Remodelling an Antibody Fv Against the Excinuclease of Kurthia zopfii

A proline in an exposed loop is the most distinctive feature of this site: a rigid, nonpolar knob among many charged and polar neighbours. The target was an excinuclease from Kurthia zopfii, possibly one domain of it, and the binder was an antibody Fv with a heavy and a light chain. Nothing here was tested at the bench; the structures and every effect on binding are a model's predictions.

Target sequence: MNKRFKITKLDEQQNPTLTLEQCKEYFGTMPDFTYEDAFISKNKEGVTMTIKGDFFMWQIQDVSFPFRFFDGEIYVAVSHPIIMEKVQEIAGDLQAEFIEG
Starting binder, heavy and light chains: VH: QVQLQQWGAGLLKPSETLSLTCGVYGESLDYYFYSWVRQPPGKRLEWIGEIFSNGKTNYHPSLKSRVTISLDMSKNQFSLNLTSVTAADTAVYFCARGSLSSRSYLGPWGQGTLVTVSS VL: DIQMTQSPSFVSASVGDRVTITCRASQGVFNSLAWYQQKPGKAPKLVIYAVSNLQSGVPSRFSGSGSGTEFTLTISSLQPEDFATYYCQHHRRYSSFGQGTKLEIK

Computed backbone of the complex, before any changes:
């Protein structure tokens, strides 16, 4: 069962303040991330699904884990403790919080 | 406990290629990246570059034209090649490991190899 | 490229003294800042990572603080085994080390 987390930096009015350009700059310094404007997956029926969006793909060997920027926040599914450690690092670097949900 | 042990030739002539290998031994708790760092006698530590588990490399700009770092996952080894050496490349060379989940630090480190470039 | 500048370059202090070493980055490095202890003939040993996190097995007299471009390593009560050279390191696009601070005990 994978928990979902978001990385968010709220101003005093509770508005998300992260921008796509800030995320591109931040993740762009890390060779183990690549930016993708779509995510491609297959469902249980073998049908290929393409989801457009802003994805920072964390590549570990031949496996990738999406960190999705959407509407001022970064979303990630935590399927392994190493991903949670990375969430904590990213949140710290961005002076942001991480929240389950 | 993970340990890094390094080997390679320690005495070179100018224009030769420095070649060092670092072996990684023991249990792994996290996914990793690997680095080479050198220290000229009596001077500060100098970062050379790194290689990530996806095969991508990142080299210090002052060295990138001469440096190659390679990773052999099947042998748990990574290597440093530095071409066209001069006396300025005389240093103790260290390999080190970092965690993909925390890029702020390096460790454990290899024992160090003194490489001397003679005239 | 980000330059790291440590101060002081040299410290002479007595057992029990509080020692603070400062590291300045020429640009912001986020929390990608570590401190190492190096003794002669040895590889560096990690002391502090991500600005303020104490590495396992390192005595609690060591602490780190700072943000942005200015960071400190503090030893709250100096012990004889603490004499060494200390280095800060940043790690973003590239990495570099400070010039080192040699700590001698009187």

Numbering is sequential along each chain, not an antibody scheme. The proline is target Pro31. In the starting model, heavy Phe52, Lys56 and Asn58 all touched it. Beside it, target Ile60 and Ile82 formed a nonpolar patch that met heavy Tyr31 and Leu100. Target Glu25, Glu85, Glu89 and Asp93 made the helices acidic, and the light chain lay near Tyr26, Thr29 and Asp93. Each mutant below is compared with the template, the best design up to that point.

1. The first mutant combined heavy Tyr31 to Phe with light Arg93 to Lys. Due to these changes, the predicted interaction was reinforced, and the mutant became the template. In CDR-H1, Tyr31 had rested on target Ile60 and Ile82; Phe31 kept both and added His80. In CDR-L3, Lys93 touched Thr29 as Arg93 had. Light Arg92 lost its salt bridge with Asp93. Phe, lacking the hydroxyl, probably suited the isoleucines, but the two changes were not separated.

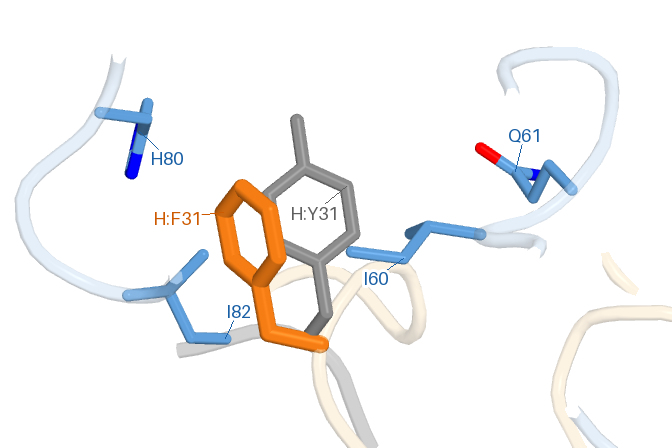
Heavy Tyr31 to Phe near target Ile60, Gln61, His80 and Ile82, with the old side chain gray, the new one orange and the target's residues blue. Here and below, any dashes link polar atoms that lie close in one sampled model; the text counts only contacts that most of the models share.

2. Heavy Gly107 to Asp was paired with light Phe30 to Tyr. Per the model, the pair probably boosted affinity for the target, and this mutant became the template. Position 107, in CDR-H3, had no steady contact with the target before or after. In CDR-L1, Tyr30 lay against target Tyr26 and Asp93, just as Phe30 had. The contacts therefore do not explain the gain, nor show which change produced it.

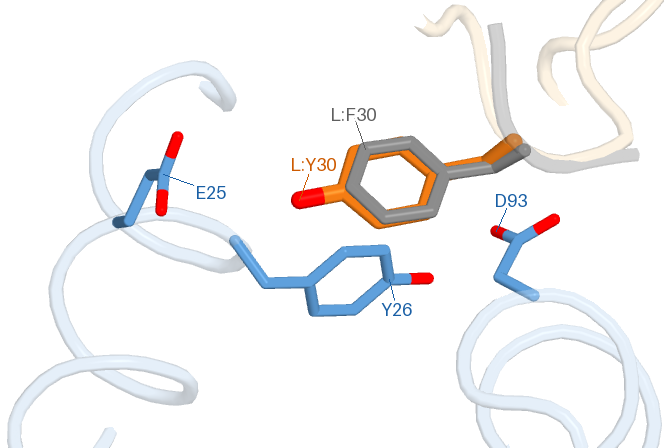
Light Phe30 to Tyr beside target Glu25, Tyr26 and Asp93.

3. The next mutant carried heavy Ser102 to Ile. What happened to predicted binding was that it went down, so the template stood. Ser102, in CDR-H3, had only grazed target Glu89, and Ile102 did the same. A nonpolar side chain probably offers little to a charged glutamate, but the contacts alone do not account for the loss.

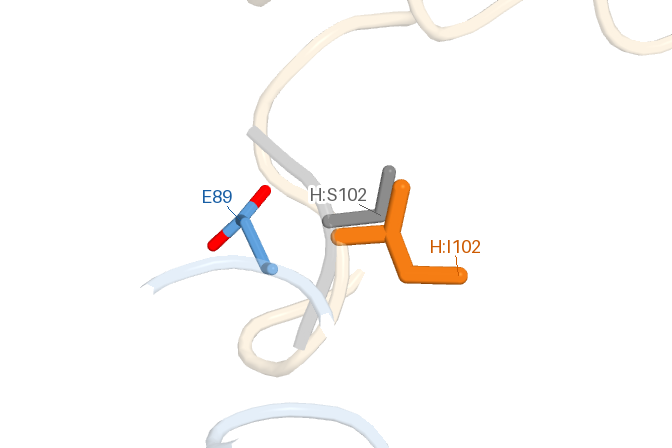
Heavy Ser102 to Ile near target Glu89.

4. Heavy Ser53 to Gly was made together with heavy Ser101 to Tyr. With both applied, contact with the target was predicted to weaken greatly, and the template was kept. Ser53, in CDR-H2, had used its side chain to hydrogen-bond the backbone of target Gln61; Gly53 made a backbone-to-backbone bond instead. Tyr101, in CDR-H3, still touched Ile82 and Glu85 but lost Ser101's hydrogen bond to Glu85. The whole binder shifted: Lys56 and Asn58 left Pro31, and Leu100 left Ile60, while Asn54 gained contacts with Gln61 and Asp62. Tyr is far bulkier than Ser, which may have contributed, but the pair cannot be untangled.

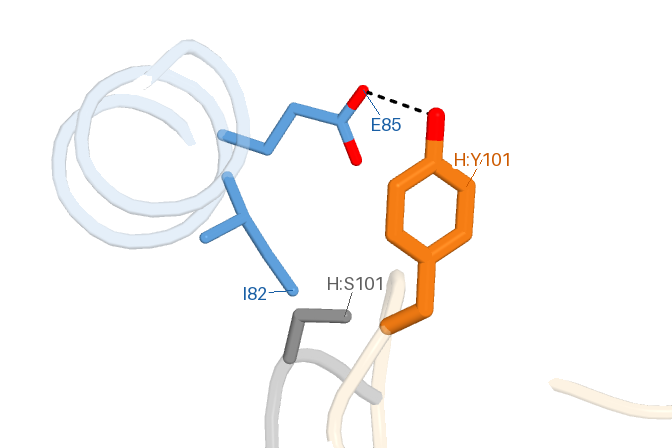
Heavy Ser101 to Tyr near target Ile82 and Glu85, with the old binder laid onto the new pose.

5. Heavy Arg103 to Gln was tried alone. The predicted affinity of this variant, set against the template, came out far behind, and the change was dropped. Arg103, in CDR-H3, had lain on target Met30 while its backbone hydrogen-bonded Glu89. Gln103 kept the backbone bond and gained a hydrogen bond to Asp32, but gave up Met30. Light Arg92 regained its salt bridge with Asp93, evidently without compensating. Gln is shorter than Arg and uncharged, a likely handicap at this acidic site.

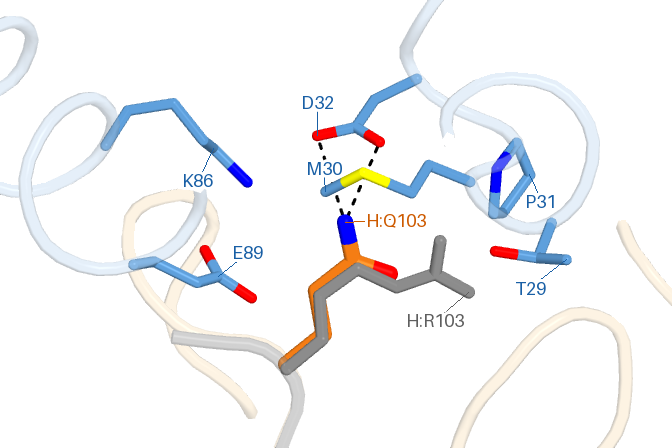
Heavy Arg103 to Gln among target Thr29, Met30, Pro31, Asp32, Lys86 and Glu89.

6. Light Asn31 to Lys was also a single change. Given this change, the model expected binding that was greatly diminished, and the template remained. Asn31, in CDR-L1, had made two hydrogen bonds, one from its side chain to the backbone of target Gly92 and one from its own backbone to Asp93. The model could not place Lys31 reliably, so its contacts are uncertain. Lys is longer than Asn and probably fitted poorly where a short amide had served.

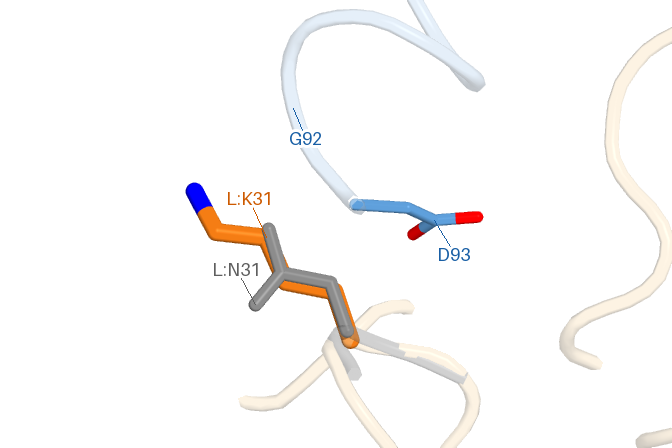
Light Asn31 to Lys near target Gly92 and Asp93.

7. Heavy Ser102 to Tyr returned to an earlier position. Due to this change, the predicted interaction was undermined, and the template was unchanged. Where Ser102 had only brushed target Glu89, Tyr102 lay fully against it, and light Arg92 regained its salt bridge with Asp93. In exchange, neighbouring heavy Ser101 lost its contact with Ile82. The added bulk of Tyr may have disturbed that neighbour, so more contact at one position did not mean a better design.

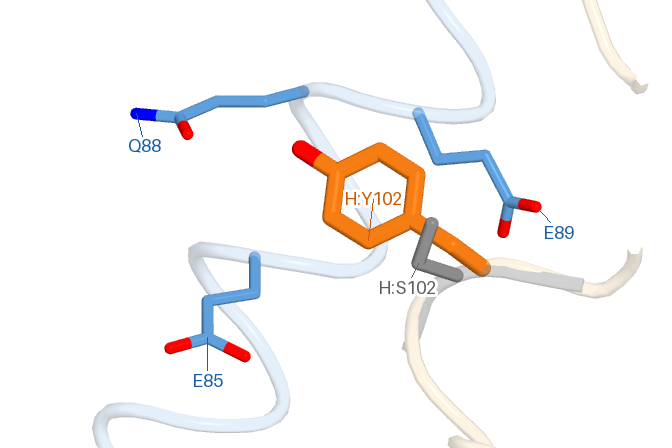
Heavy Ser102 to Tyr near target Glu85, Gln88 and Glu89.

8. Heavy Ser53 to Lys came with light Asn31 to Gln. Per the model, this pair probably lowered affinity for the target by a large margin, and it was not carried forward. Lys53 touched Gln61 but lost Ser53's hydrogen bond to its backbone. Gln31 only skimmed Asp93, losing both of Asn31's hydrogen bonds. The binder shifted, and Pro31 lost Lys56 and Asn58 while Ile60 lost Leu100. A new salt bridge from heavy Arg103 to Glu89 did not rescue the prediction. Gln carries the same amide as Asn on a longer chain, so length may have mattered, though the changes came together.

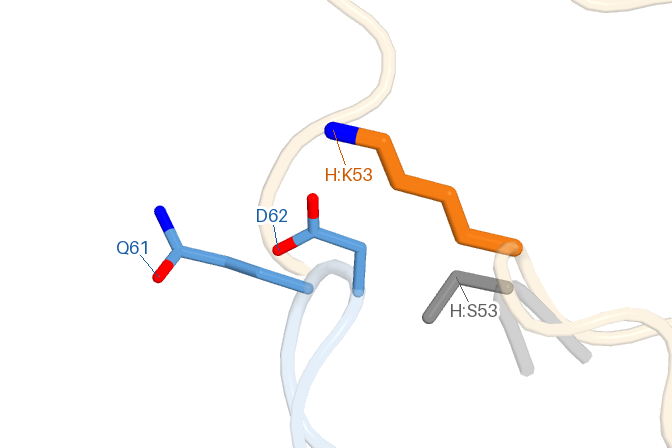
Heavy Ser53 to Lys near target Gln61 and Asp62, with the old binder laid onto the new pose.

9. Heavy Arg103 to Phe was joined to light Arg92 to Lys. What happened to predicted binding was that it went down sharply, and the template stayed. Phe103 moved its contact from Met30 to Pro31 and kept the backbone bond to Glu89. Light Arg92, in CDR-L3, had contacted Tyr26 and hydrogen-bonded both that residue's backbone and Thr29; Lys92 instead touched Thr29 and formed a salt bridge with Asp93. Heavy Lys56 and Asn58 lost Pro31, and Phe52 lost Asp32. Phe brings no charge to an acidic neighbourhood, a plausible part of the loss.

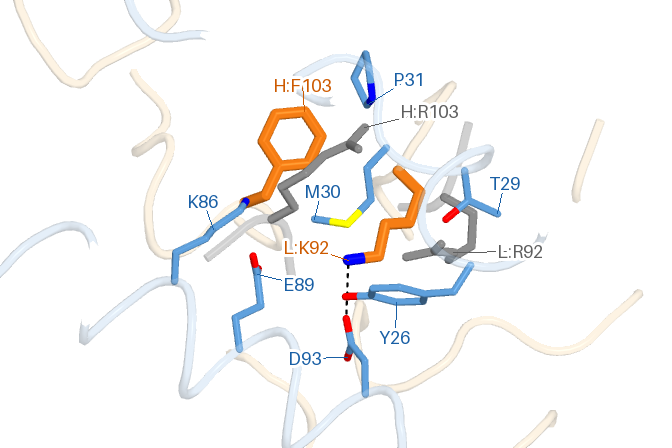
Light Arg92 to Lys and heavy Arg103 to Phe, with target Tyr26, Thr29, Met30, Pro31, Lys86, Glu89 and Asp93.

10. Heavy Phe52 to Tyr was combined with heavy Arg103 to Lys. With both applied, contact with the target was predicted to weaken greatly, leaving the template in place. Tyr52, in CDR-H2, kept Phe52's contacts with target Pro31 and Asp32. Lys103 formed a salt bridge with Asp32 but lost both Met30 and the backbone bond to Glu89. Positive charge at position 103 was apparently not enough by itself, although the change at 52 may have contributed.

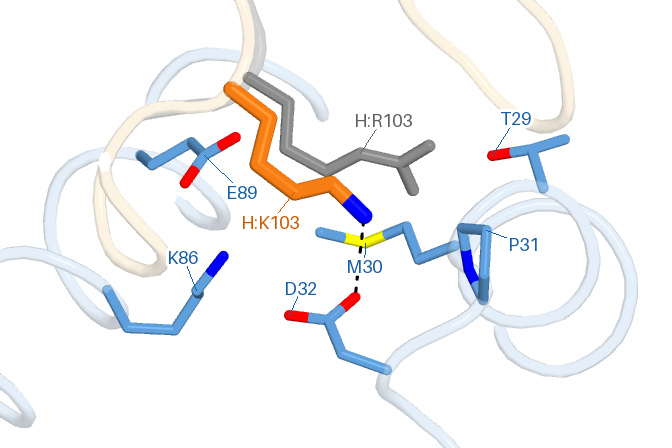
Heavy Arg103 to Lys among target Thr29, Met30, Pro31, Asp32, Lys86 and Glu89.

11. Heavy Ser101 to Ile was paired with light Ser32 to Lys. The predicted affinity of this variant, set against the template, came out about even, so the template was retained. Ile101 still lay against Ile82 and Glu85 but lost the hydrogen bond to Glu85. Light Lys32, in CDR-L1, replaced a glancing contact with Asp93 by salt bridges to Glu89 and Asp93 and contact with Met30. Meanwhile heavy Phe31 lost His80 and Arg103 lost Met30. Lys's positive charge suits these acids, and its gains may have been cancelled by the losses.

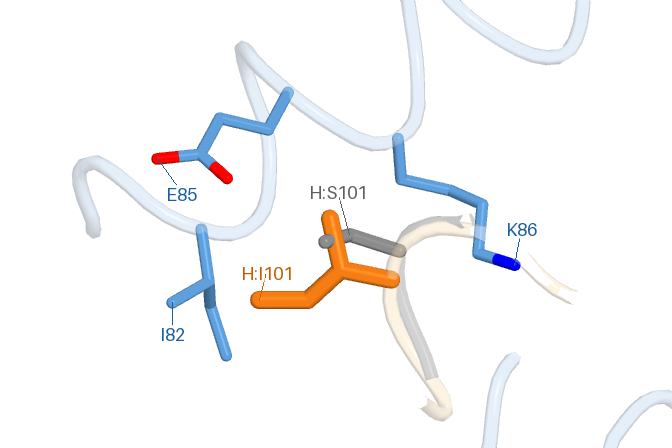
Heavy Ser101 to Ile near target Ile82, Glu85 and Lys86.

12. Light Tyr30 to Arg and light Asn31 to Tyr changed adjacent positions in CDR-L1. Given these changes, the model expected binding that was greatly diminished, and the template held. Tyr30 had lain against Tyr26 and Asp93, and Asn31 had hydrogen-bonded Gly92 and Asp93. Neither new side chain could be placed reliably. Tyr is much larger than Asn, which probably hurt at 31, but the share owed to Arg30 is unknown.

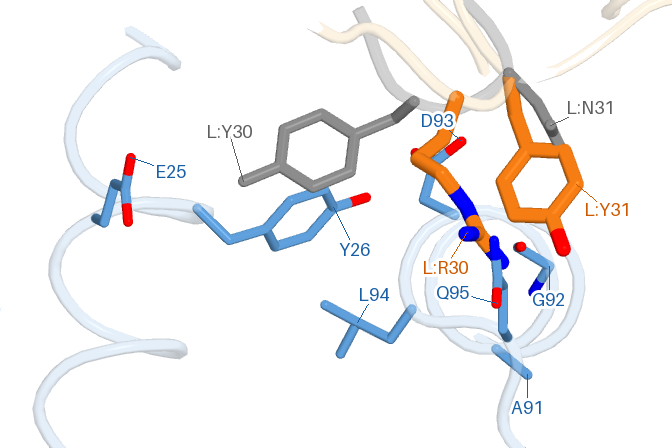
Light Tyr30 to Arg and Asn31 to Tyr, laid onto the earlier design's pose, near target Glu25, Tyr26, Ala91, Gly92, Asp93, Leu94 and Gln95.

13. Heavy Asp30 to Tyr was made with light Tyr30 to Asn. Due to these changes, the predicted interaction was severely undermined, and the template was kept. Heavy Asp30, in CDR-H1, had made only marginal contact with Gln61, whereas light Tyr30 had touched Tyr26 and Asp93. Neither replacement was placed reliably. Asn lacks the aromatic ring that had faced Tyr26, a likely cost, but the effect of heavy Tyr30 was not isolated.

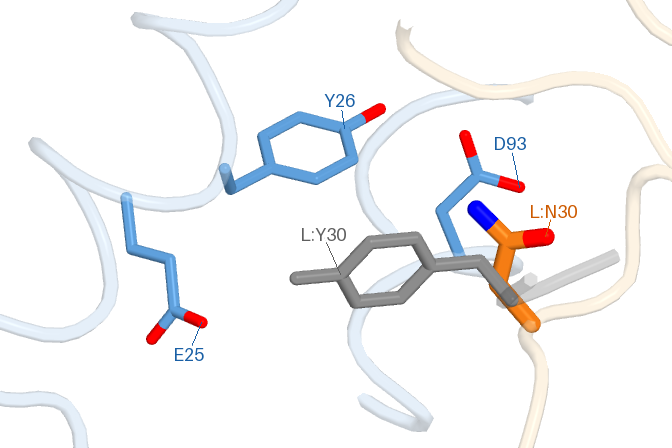
Light Tyr30 to Asn near target Glu25, Tyr26 and Asp93.

14. Heavy Asp30 to Leu was a single change. Per the model, it probably boosted affinity for the target, and this mutant became the template. Leu30 lay against Ile60 and Gln61, where Asp30 had hardly met Gln61. Nearby, Asn54 gained a hydrogen bond to the backbone of Pro31, Met73 touched Gln61, and Arg103 hydrogen-bonded Thr29. A nonpolar side chain probably suits Ile60 better than a charged one.

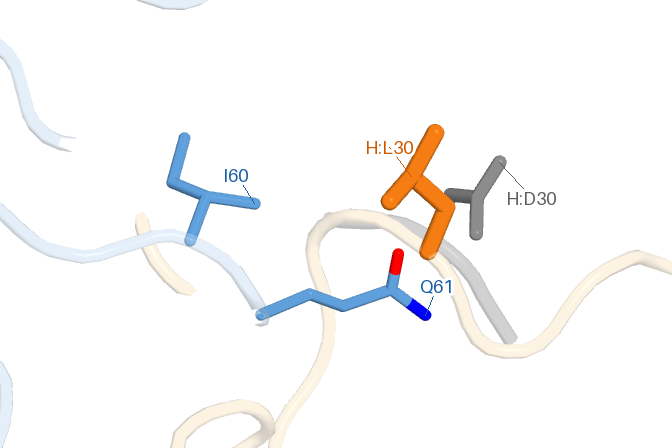
Heavy Asp30 to Leu near target Ile60 and Gln61.

15. Heavy Asn54 to Gly accompanied heavy Asn58 to Ser, both in CDR-H2. What happened to predicted binding was that it went down, and the template was unchanged. Gly54 lost Asn54's hydrogen bond to the Pro31 backbone and its contact with Gln59, and Ser58 made only slight contact with Pro31. Lys56 took up a hydrogen bond to the Pro31 backbone and Arg103 a salt bridge with Asp32, yet light Arg92 lost its salt bridge with Glu25. Both replacements are smaller than Asn and probably covered less of the loop.

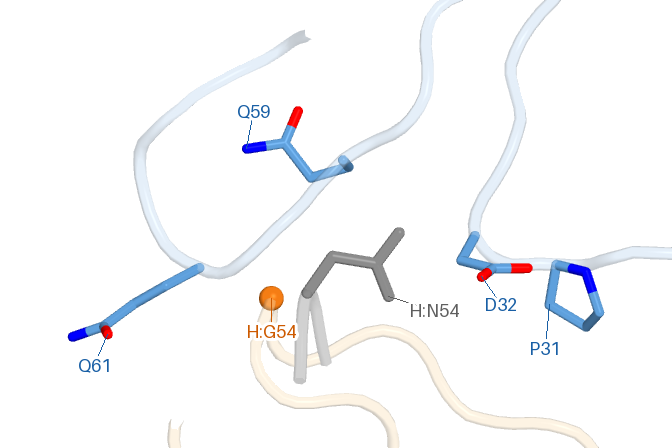
Heavy Asn54 to Gly near target Pro31, Asp32, Gln59 and Gln61.

16. Heavy Phe33 to Trp and heavy Tyr34 to Trp were introduced together in CDR-H1. With both applied, contact with the target was predicted to weaken greatly, and the template stayed. Neither original residue had steady contact with the target. Trp33 reached Pro31, while Trp34 touched nothing steadily. The binder shifted: Phe52 lost Pro31, Phe31 lost His80 and Leu30 lost Gln61, despite new hydrogen bonds from Ser53 and Asn54 to Gln61. The bulk of Trp may have forced the shift.

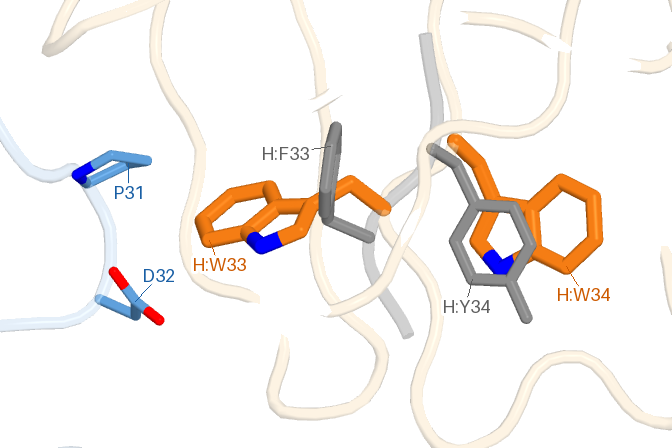
Heavy Phe33 to Trp and Tyr34 to Trp near target Pro31 and Asp32.

17. Heavy Leu100 to Ile was combined with light Tyr30 to Phe. The predicted affinity of this variant, set against the template, came out about even, so the template was retained. Ile100, in CDR-H3, kept Ile60 and the backbone hydrogen bond to Lys86, and added Trp58. Phe30 kept Tyr26 and Asp93. Lys56 lost a hydrogen bond to Thr34, and Met73 lost Gln61. Leu and Ile are similar in size and polarity, which probably explains the small effect at 100.

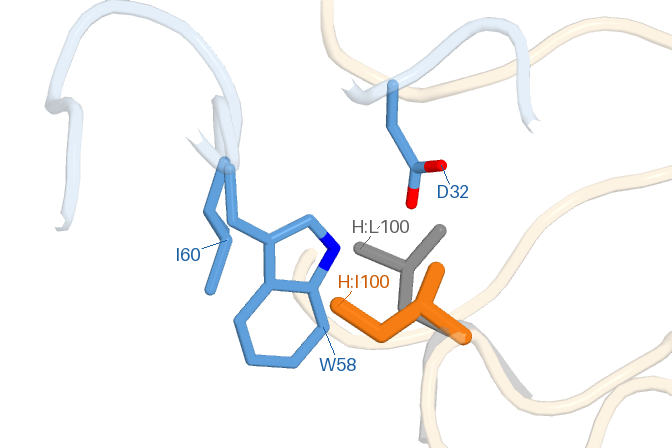
Heavy Leu100 to Ile near target Asp32, Trp58 and Ile60.

The best design overall was the heavy Asp30 to Leu mutant. It also carried heavy Tyr31 to Phe and Gly107 to Asp, and light Phe30 to Tyr and Arg93 to Lys. Its binding was predicted to be far better than the starting design's.

Final binder, heavy and light chains: VH: QVQLQQWGAGLLKPSETLSLTCGVYGESLLFYFYSWVRQPPGKRLEWIGEIFSNGKTNYHPSLKSRVTISLDMSKNQFSLNLTSVTAADTAVYFCARGSLSSRSYLDPWGQGTLVTVSS VL: DIQMTQSPSFVSASVGDRVTITCRASQGVYNSLAWYQQKPGKAPKLVIYAVSNLQSGVPSRFSGSGSGTEFTLTISSLQPEDFATYYCQHHRKYSSFGQGTKLEIK

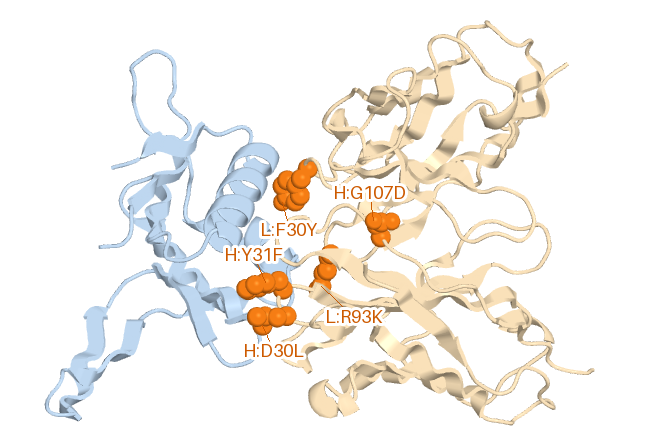
The whole final complex, with the target pale blue, the binder pale orange and the side chains that differ from the start shown as orange spheres.

What this target wants from a binder

The predictions favor nonpolar side chains facing target Ile60 and Ile82. Leu at heavy 30 has the clearest support, having been tested alone; Phe at 31 was favored only alongside another change, and Leu or Ile at 100 seemed equally acceptable. Around Pro31, they favor keeping Phe52, Lys56 and Asn58 in place, since several poor mutants lost some of these contacts.

Heavy 103 should stay Arg: Gln failed alone, and Phe and Lys failed in pairs. Light 31 should stay Asn: Lys failed alone, and Gln and Tyr failed in pairs. Heavy 102 is best left as Ser, since both Ile and Tyr lowered the prediction. Light 30 appears to want an aromatic residue, Tyr or Phe, though Arg and Asn were tried there only in combination.

Less certain, because the changes came in pairs, is the advice to keep Ser at heavy 53, Asn at 54 and 58, and Arg at light 92, and to avoid Trp at heavy 33 and 34. A new salt bridge or a larger contact area was no guarantee of a better prediction: what it displaced mattered too.